# Fitting a nanobody to a charged and hydrophobic site on a ubiquitin-like domain

A surface that mixes charged side chains, hydrophobic ones and exposed backbone poses a chemical problem: a binder has to cover the nonpolar parts while compensating the polar groups for the water they lose. The site here, built mostly from loops and a short stretch of helix, belonged to a ubiquitin-like domain-containing protein from Lymnaeoidea.

Target sequence: MMSGDAVRYCRIEFHCQINQRTISLHQADCGTLTRIMNLKKDLENVFGLPPDQQEWYIREIQLHNEQNLQYYGIKDNSGNRNPFKIFVKNR

Starting nanobody (VHH) sequence: QVQLQESGGGLVQPGGSLRLSCAASGSISSTNFVGWYRQPPGKQREWVATITNVGIEHYADSVKGRFAISRDNAKNTVYLQMNDLKPEDTAVYYCNAFDNGVDSWGQGTQVTVSS

Computed backbone of the complex, before any changes:
């Protein structure tokens, strides 16, 4: 399963913000072809927010549930020391 | 670090059009985000448009339907076609490349929309 042909991963650093204040940082390896809704479900307990209250951003671009990270230009960075940053804001 | 140089700014009447260009010193085909920001007189820099490494375009609400971002990977150039320009679009426009957490910025080009 772990061949480069089947699955691609990106190291993500999530910046969770509640009421405009950063309350936590969390790092995870996320499949770049996994639907964002499923990633939100996987991280619900980490953020303390159900998926429909999680708004994910890269810079100014909001990530939509029906898309995946690859759609937003997130490439495999498994050999890179700089994790990709995603901001998670409550709705 | 990629070096970026904007061109194509100028003075234009309301309702007019301009096309901005941003030439990069190296390949930008794999750069996560390439795009445009602007700084209106006396205000902070604000985001305008972004094109991703897979060609998906994103726009600020204030410019949707009037501006179009594109890139030519063979020329390492990003363009911003600005149509139906309004006085509120007056600003210094900056090209930005954002790759894996690192920003590169151009020097800026002035766009002035005035009757």
């Amino acid at each position: 399963m772990m061949s480069g042909d089947a699955v691609r991963y990106c190291r993500i650093e999530f910046h969770c913000q509640i009421n405009q204040r950063t309350i936590s940082l969390h790092q995870a390896d996320c499949g770049t072809l996994t639907r964002i809704m499923n990633l939100k479900k996987d991280l619900e307990n980490v953020f303390g927010l159900p998926p429909d209250q999680q708004e994910w951003y890269i810079r100014e671009i909001q990530l939509h549930n029906e898309q995946n990270l690859q759609y937003y230009g997130i490439k495999d960075n498994s050999g890179n020391r700089n994790p990709f940053k995603i901001f998670v804001k409550n709705r | 670090q990629v070096q970026l140089q904007e061109s194509g700014g100028g003075l234009v009447q309301p309702g007019g059009s301009l096309r901005l260009s941003c030439a990069a010193s190296g390949s930008i085909s794999s750069t996560n985000f390439v795009g445009w920001y602007r700084q209106p007189p006396g205000k902070q820099r604000e985001w305008v448009a972004t094109i991703t490494n897979v060609g998906i375009e994103h726009y600020a609400d204030s410019v949707k339907g009037r501006f179009a971002i594109s890139r030519d990977n063979a020329k390492n150039t990003v363009y911003l076609q600005m149509n139906d320009l309004k006085p509120e679009d007056t600003a210094v426009y900056y090209c930005n490349a954002f790759d894996n957490g690192v920003d590169s910025w151009g020097q800026g080009t002035q766009v002035t929309v005035s009757s």

All structures and effects on binding were computed, from a model's prediction and assessment of the interface, and none was measured. Numbering is sequential along each chain and follows no antibody scheme. Every mutation was made in the binder, on the running best, which at first was the starting design.

## The target's Arg59 and the binder's CDR3

The predicted affinity of the p.Phe33Ile design came out far behind the running best. In CDR1, Phe33 had rested against the target's Ile58, Arg59 and Ile61, whereas with isoleucine the model could not place the binder reliably. Hydrophobicity alone was apparently insufficient, perhaps because a branched chain cannot cover the same surface as a flat ring.

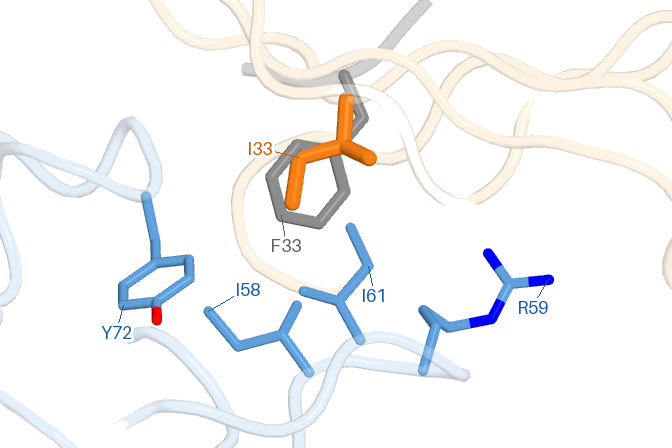
The p.Phe33Ile site, with the old side chain in gray, the new one in orange, and target Ile58, Arg59, Ile61 and Tyr72 in blue. Each close-up shows one of several predicted models, with close polar atoms joined by dashes; only those that persist from model to model count as bonds in the text.

Within CDR3, p.Asn100Gly did not appreciably alter the computed affinity and was not kept. Asn100 had hydrogen-bonded to the target's Asn80, while glycine only grazed target Asn80 and Asn82. That bond probably contributed little, as is common when water can replace a polar partner.

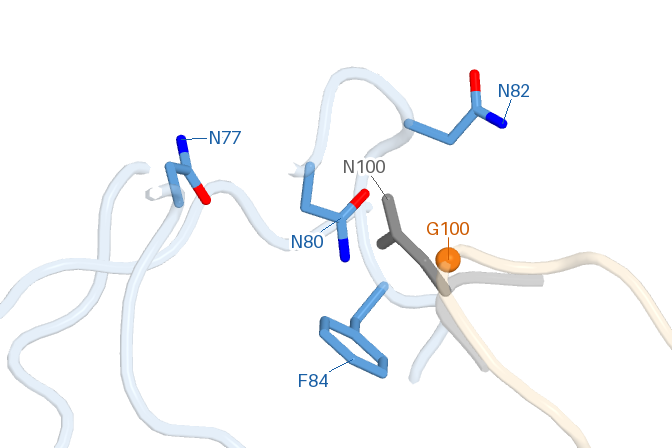
The p.Asn100Gly site beside target Asn77, Asn80, Asn82 and Phe84.

For p.Asn96His, the interface was predicted to bind worse. The binder's Asn96 had made only marginal contact with the target's Arg59, and the histidine design had no dependable binding geometry. The larger ring may have crowded its neighbours, though so light a contact explains little.

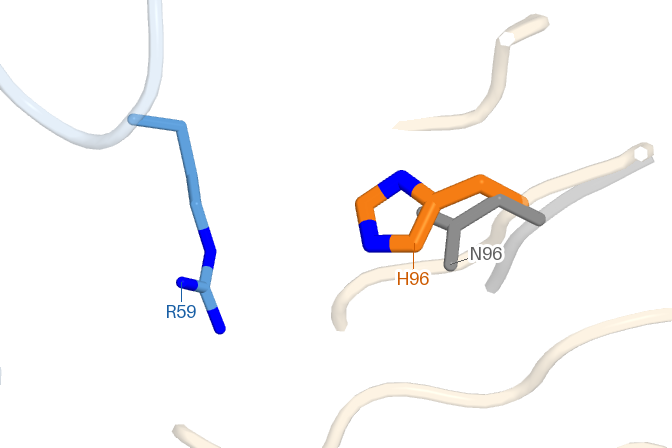
The p.Asn96His site beside target Arg59.

Set against the running best, p.Asp103Tyr fell far behind in modelled affinity. The binder's Asp103 had formed a salt bridge with the target's Arg59, and with tyrosine the complex became uncertain. Losing the arginine's counter-charge was a likely cause, although added bulk could also have mattered.

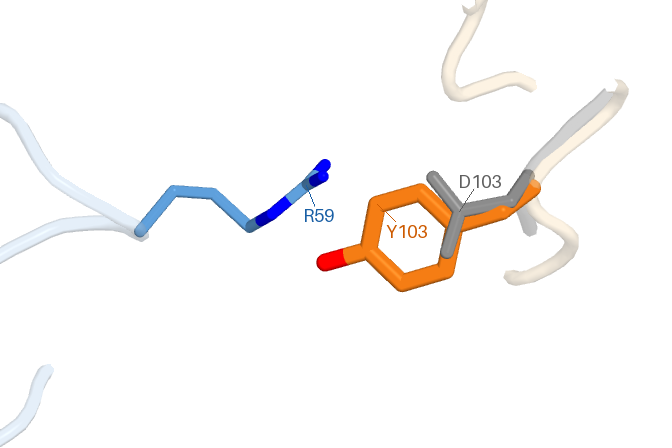
The p.Asp103Tyr variant laid onto the earlier design's pose, with target Arg59.

Together, p.Thr31Ile, p.Val34Leu and p.Asn100Gly left the expected affinity about the same. Binder positions 31 and 34 had no consistent contact with the target before or after. Gly100 again gave up the hydrogen bond to target Asn80, and only brushed target Asn82. The starting design remained the running best.

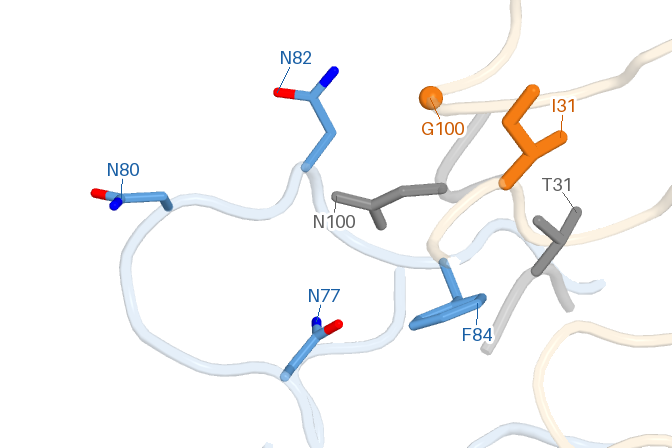
The p.Asn100Gly and p.Thr31Ile sites, with target Asn77, Asn80, Asn82 and Phe84.

## CDR2 against the target's Ile61, Tyr72 and Gly73

The p.Asn53Gln interface was predicted to bind no differently, and the mutation was set aside. The binder's Asn53 had lain against the target's Gly73 and hydrogen-bonded to its backbone. Glutamine kept the packing without the bond, which suggested that the bond was dispensable.

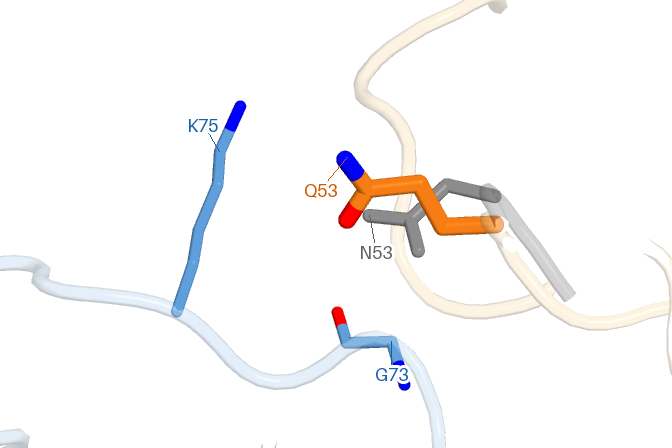
The p.Asn53Gln site beside target Gly73 and Lys75.

The computed affinity of p.His58Phe came out ahead, and this design became the running best. Both the old and new rings sat against the target's Ile61 and Tyr72. Since the partners were unchanged, the gain plausibly came from the ring itself: phenylalanine offers a wholly nonpolar face, with no nitrogens to strip of water on burial.

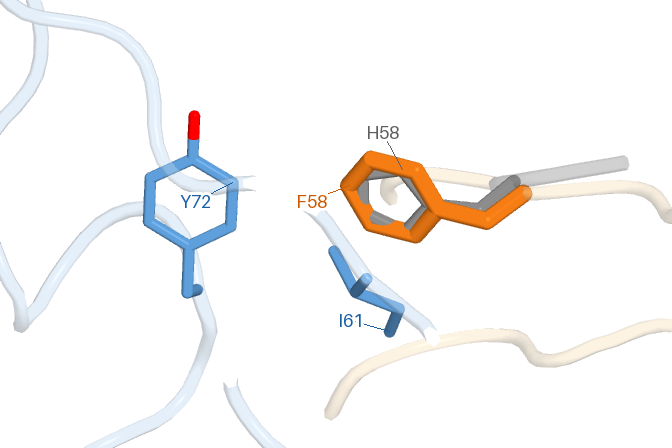
The p.His58Phe site beside target Ile61 and Tyr72.

The pair p.Thr50Tyr and p.Phe98Arg sharply decreased the predicted affinity. The binder's Thr50 had touched target Ile61, and its Phe98 had lain against target Arg59, but afterwards no reliable arrangement emerged. Tyrosine may have been too large, or the new arginine may have repelled the target's; the design did not separate these possibilities.

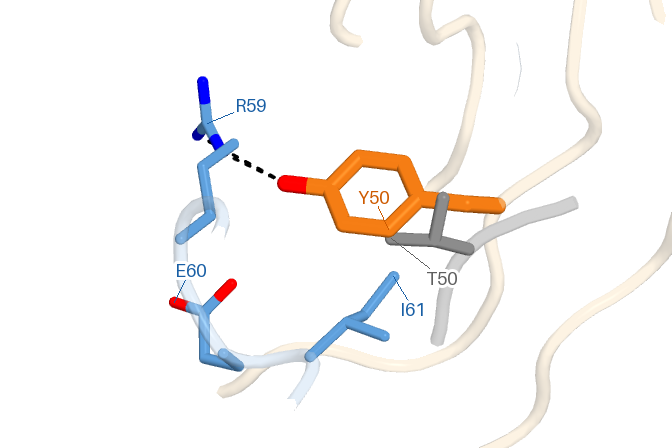
The p.Thr50Tyr site beside target Arg59, Glu60 and Ile61.

With p.Ser30Leu, p.Phe58Pro and p.Phe98Leu, the interface was modelled to bind far worse. The binder's Ser30 had used its backbone to hydrogen-bond with target Lys75, while its two phenylalanines had covered target Ile61, Tyr72 and Arg59. The new contacts could not be established. Removing both rings, and introducing a proline that restricts the backbone, offered likely explanations without singling out one mutation.

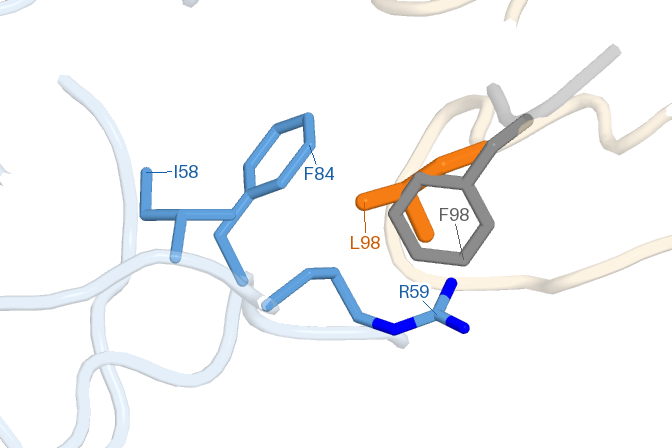
The p.Phe98Leu site beside target Ile58, Arg59 and Phe84.

## CDR1 beside the target's Lys75 and Arg81

The p.Asn32Asp design came out far ahead in predicted affinity and became the running best, carrying Phe58 with it. The binder's Asn32 had hydrogen-bonded to the backbone of target Gly73. Aspartate instead formed salt bridges with target Lys75 and Arg81, while keeping the packing against target Phe84.

CDR3 also gained contacts: its Asp99 paired with target Arg81, and its Asn100 leaned on that arginine and bonded to the backbone of target Asn82. Aspartate has nearly the shape of asparagine, so it probably supplied a complementary charge without disturbing the fit.

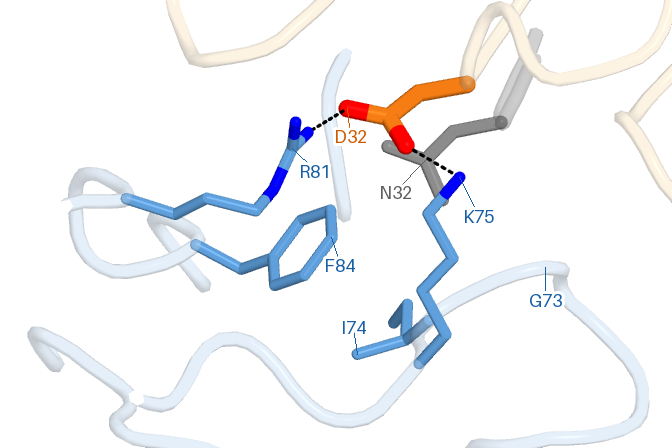
The p.Asn32Asp site among target Gly73, Lys75, Arg81 and Phe84.

Combining p.Asp32Ile with p.Phe58Ile greatly decreased the computed affinity. The binder lost both the carboxylate that had paired with target Lys75 and Arg81 and the ring that had covered target Ile61 and Tyr72. Its placement became uncertain, and either loss could have been responsible.

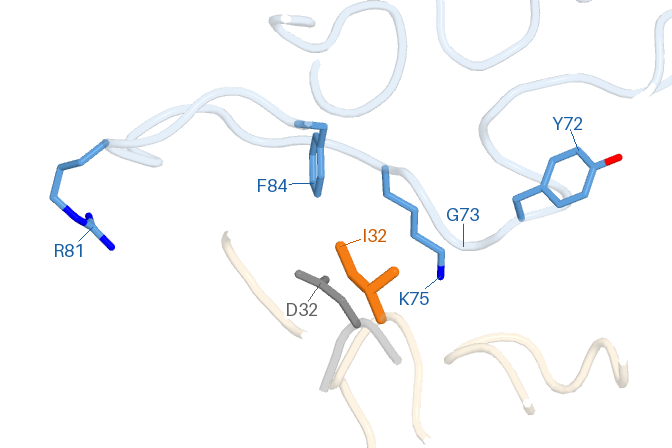
The p.Asp32Ile site among target Gly73, Lys75, Arg81 and Phe84.

For p.Asp32Arg, p.Val54Asn and p.Asn100Trp, binding was predicted to be far worse. The binder's Arg32 still touched target Phe84, but exchanged the salt bridges for hydrogen bonds to the backbone of target Gly73 and Asp76. Binder position 54, previously in faint contact, bonded to the backbone of target Gln70, and Trp100 lay on target Asn77 and Asn80 instead of Arg81 and Asn82.

Elsewhere, the binder's Phe33 gained target Ile61 and Phe84 but left Arg59, its Asn96 lost a hydrogen bond to that arginine, and its Asp99 lost the bridge to target Arg81. Placing a positive charge beside basic residues was a plausible cause, though it was not tested alone.

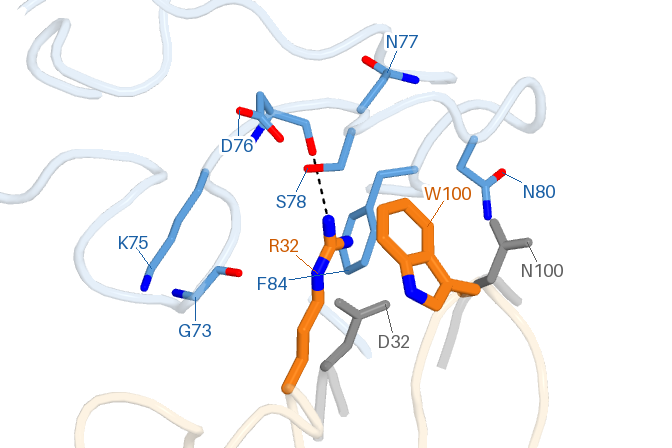
The p.Asn100Trp and p.Asp32Arg sites, with target Gly73, Lys75, Asp76, Asn77, Asn80 and Phe84.

## Along the target from Tyr71 to Lys75

The modelled affinity of the design with p.Thr52Val and p.Asn53Tyr came out ahead, and both mutations joined the running best. The binder's Val52 kept threonine's contact with target Tyr72 and added Gly73. Its Tyr53 gave up asparagine's contacts with that glycine to lie against target Lys75, and framework Trp47 gained contact with target Ile61. Valine replaces a hydroxyl with a methyl, and a ring can cover lysine's hydrocarbon stem, so better nonpolar packing at either position could account for the gain.

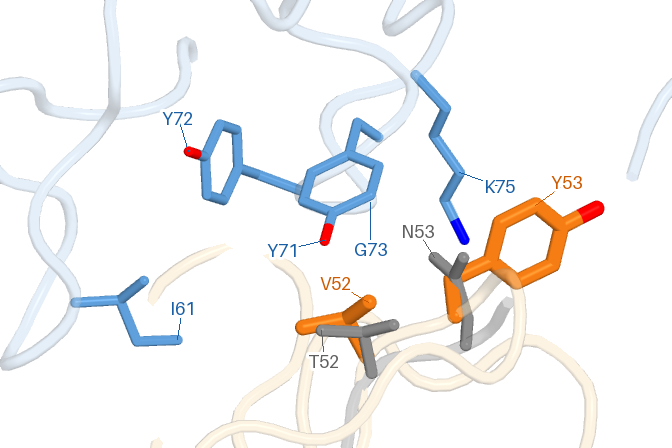
The p.Thr52Val and p.Asn53Tyr sites, with target Ile61, Tyr72, Gly73 and Lys75.

Within CDR2, p.Tyr53Trp did not noticeably alter the expected affinity, so tyrosine stayed. Tryptophan kept the contact with target Lys75, and also touched target Gly73 and bonded to its backbone. As with glutamine at this position, the presence or absence of that bond seemed to matter little.

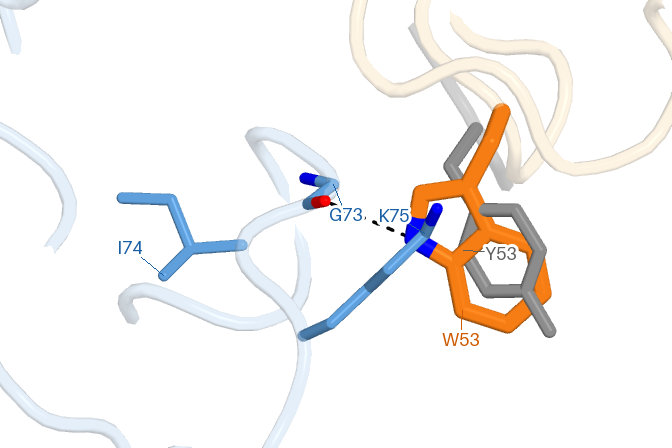
The p.Tyr53Trp site beside target Gly73, Ile74 and Lys75.

With p.Val52Ile and p.Ile56Arg, the interface was predicted to bind about as well as before, and the running best was unchanged. The binder's Ile52 retained target Tyr72 but lost Gly73. Its Arg56 lay against target Tyr71, as isoleucine had, and added a hydrogen bond to that residue's backbone. The effects may have cancelled, or both may have been small.

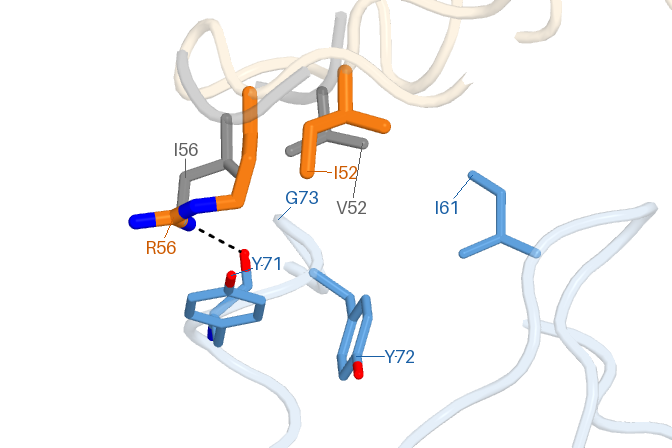
The p.Val52Ile and p.Ile56Arg sites, with target Ile61, Tyr71, Tyr72 and Gly73.

The design with p.Val52Ile, p.Phe58Tyr and p.Phe98Met came out behind in computed affinity. The binder's Ile52 again lost target Gly73. Its Tyr58 kept target Ile61 and Tyr72 but not Tyr71, which Phe58 had by then reached, while its Met98 stayed against target Arg59. Target Ile61 also lost the binder's Trp47 and Thr50 and gained its Phe33. This suggested a poorer hydrophobic fit, with no single mutation identifiable as the cause.

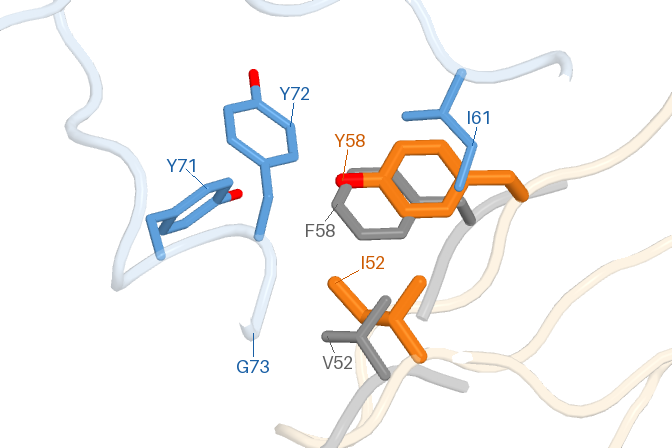
The p.Phe58Tyr and p.Val52Ile sites, with target Ile61, Tyr71, Tyr72 and Gly73.

Together, p.Ser30Asp, p.Thr31Ile and p.Ile56Arg increased the predicted affinity, and all three entered the running best. The binder's Asp30 kept its backbone hydrogen bond to target Lys75, and Ile31 now just reached that lysine. Its Arg56 again added a bond to the backbone of target Tyr71 while preserving the packing. An extra negative charge near the lysine may have helped, although no new salt bridge appeared. The other two mutations had each featured in a neutral combination, but with different partners, so credit could not be assigned.

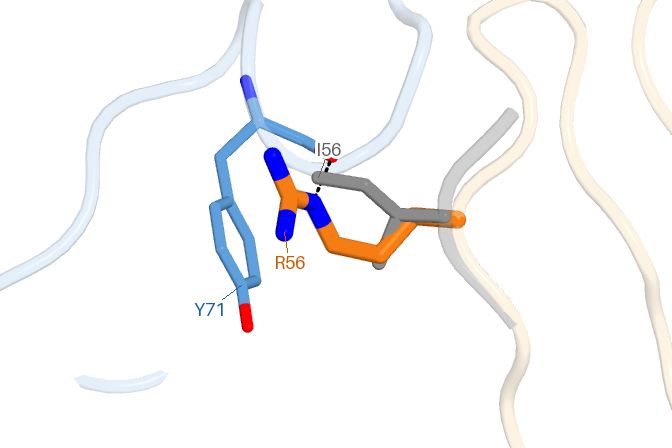
The p.Ile56Arg site beside target Tyr71.

For p.Asp32Asn, p.Val34Leu and p.Tyr53Asn, the interface was modelled to bind worse. The binder's Asn32 kept target Phe84 but lost the salt bridges to target Lys75 and Arg81. Its Asn53 returned from that lysine to target Gly73, its Asp99 also lost its bridge to the lysine, and its Leu34 made no steady contact. Weaker engagement of the target's basic residues was the likeliest reason.

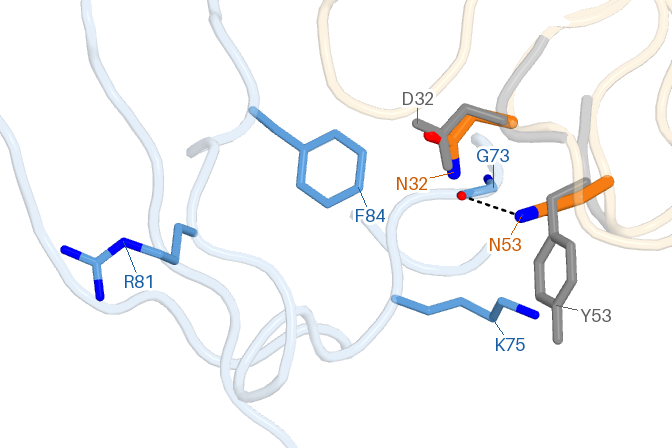
The p.Asp32Asn and p.Tyr53Asn sites, with target Gly73, Lys75, Arg81 and Phe84.

## The whole interface

The best design overall carried p.Ser30Asp, p.Thr31Ile, p.Asn32Asp, p.Thr52Val, p.Asn53Tyr, p.Ile56Arg and p.His58Phe. Its interface was modelled with confidence, and it was predicted to bind far better than the starting nanobody.

Final sequence: QVQLQESGGGLVQPGGSLRLSCAASGSISDIDFVGWYRQPPGKQREWVATIVYVGREFYADSVKGRFAISRDNAKNTVYLQMNDLKPEDTAVYYCNAFDNGVDSWGQGTQVTVSS

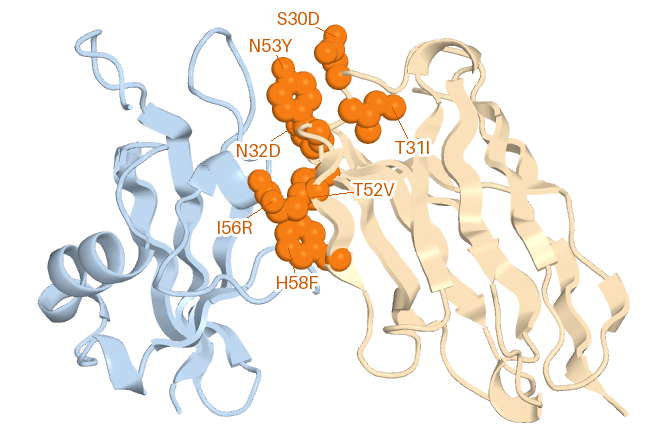
The whole final complex, with the target in pale blue, the binder in pale orange, and side chains that differ from the start as orange spheres.

The predictions favored acidic side chains opposite the target's basic ones. Binder Asp32, facing target Lys75 and Arg81, gave the largest predicted gain, while binder Asp99 also paired with Lys75 and binder Asp103 with target Arg59. Around that arginine, the predictions supported retaining the binder's aromatic Phe33, its small polar Asn96 and probably its Phe98, which was only changed in combinations. Framework Tyr37 and Trp47 contacted target Glu60 but were never varied.

Against target Ile61 and Tyr72, the predictions favored a nonpolar ring at binder position 58. They also favored binder Val52 and Tyr53 as a pair, with tryptophan an even substitute at 53, and Asp30, Ile31 and Arg56 as a group. Hydrogen bonds from binder position 53 to target Gly73, or from position 100 to target Asn80, appeared to offer little.

The binder changes that the predictions argued against were replacing the ring at 33 with isoleucine, enlarging 96 to histidine, and removing the negative charge at 32 or 103. With less certainty, since they came in combinations, a positive charge at 32 or 98, a bulky residue at 50 and loss of the ring at 58 were also disfavored.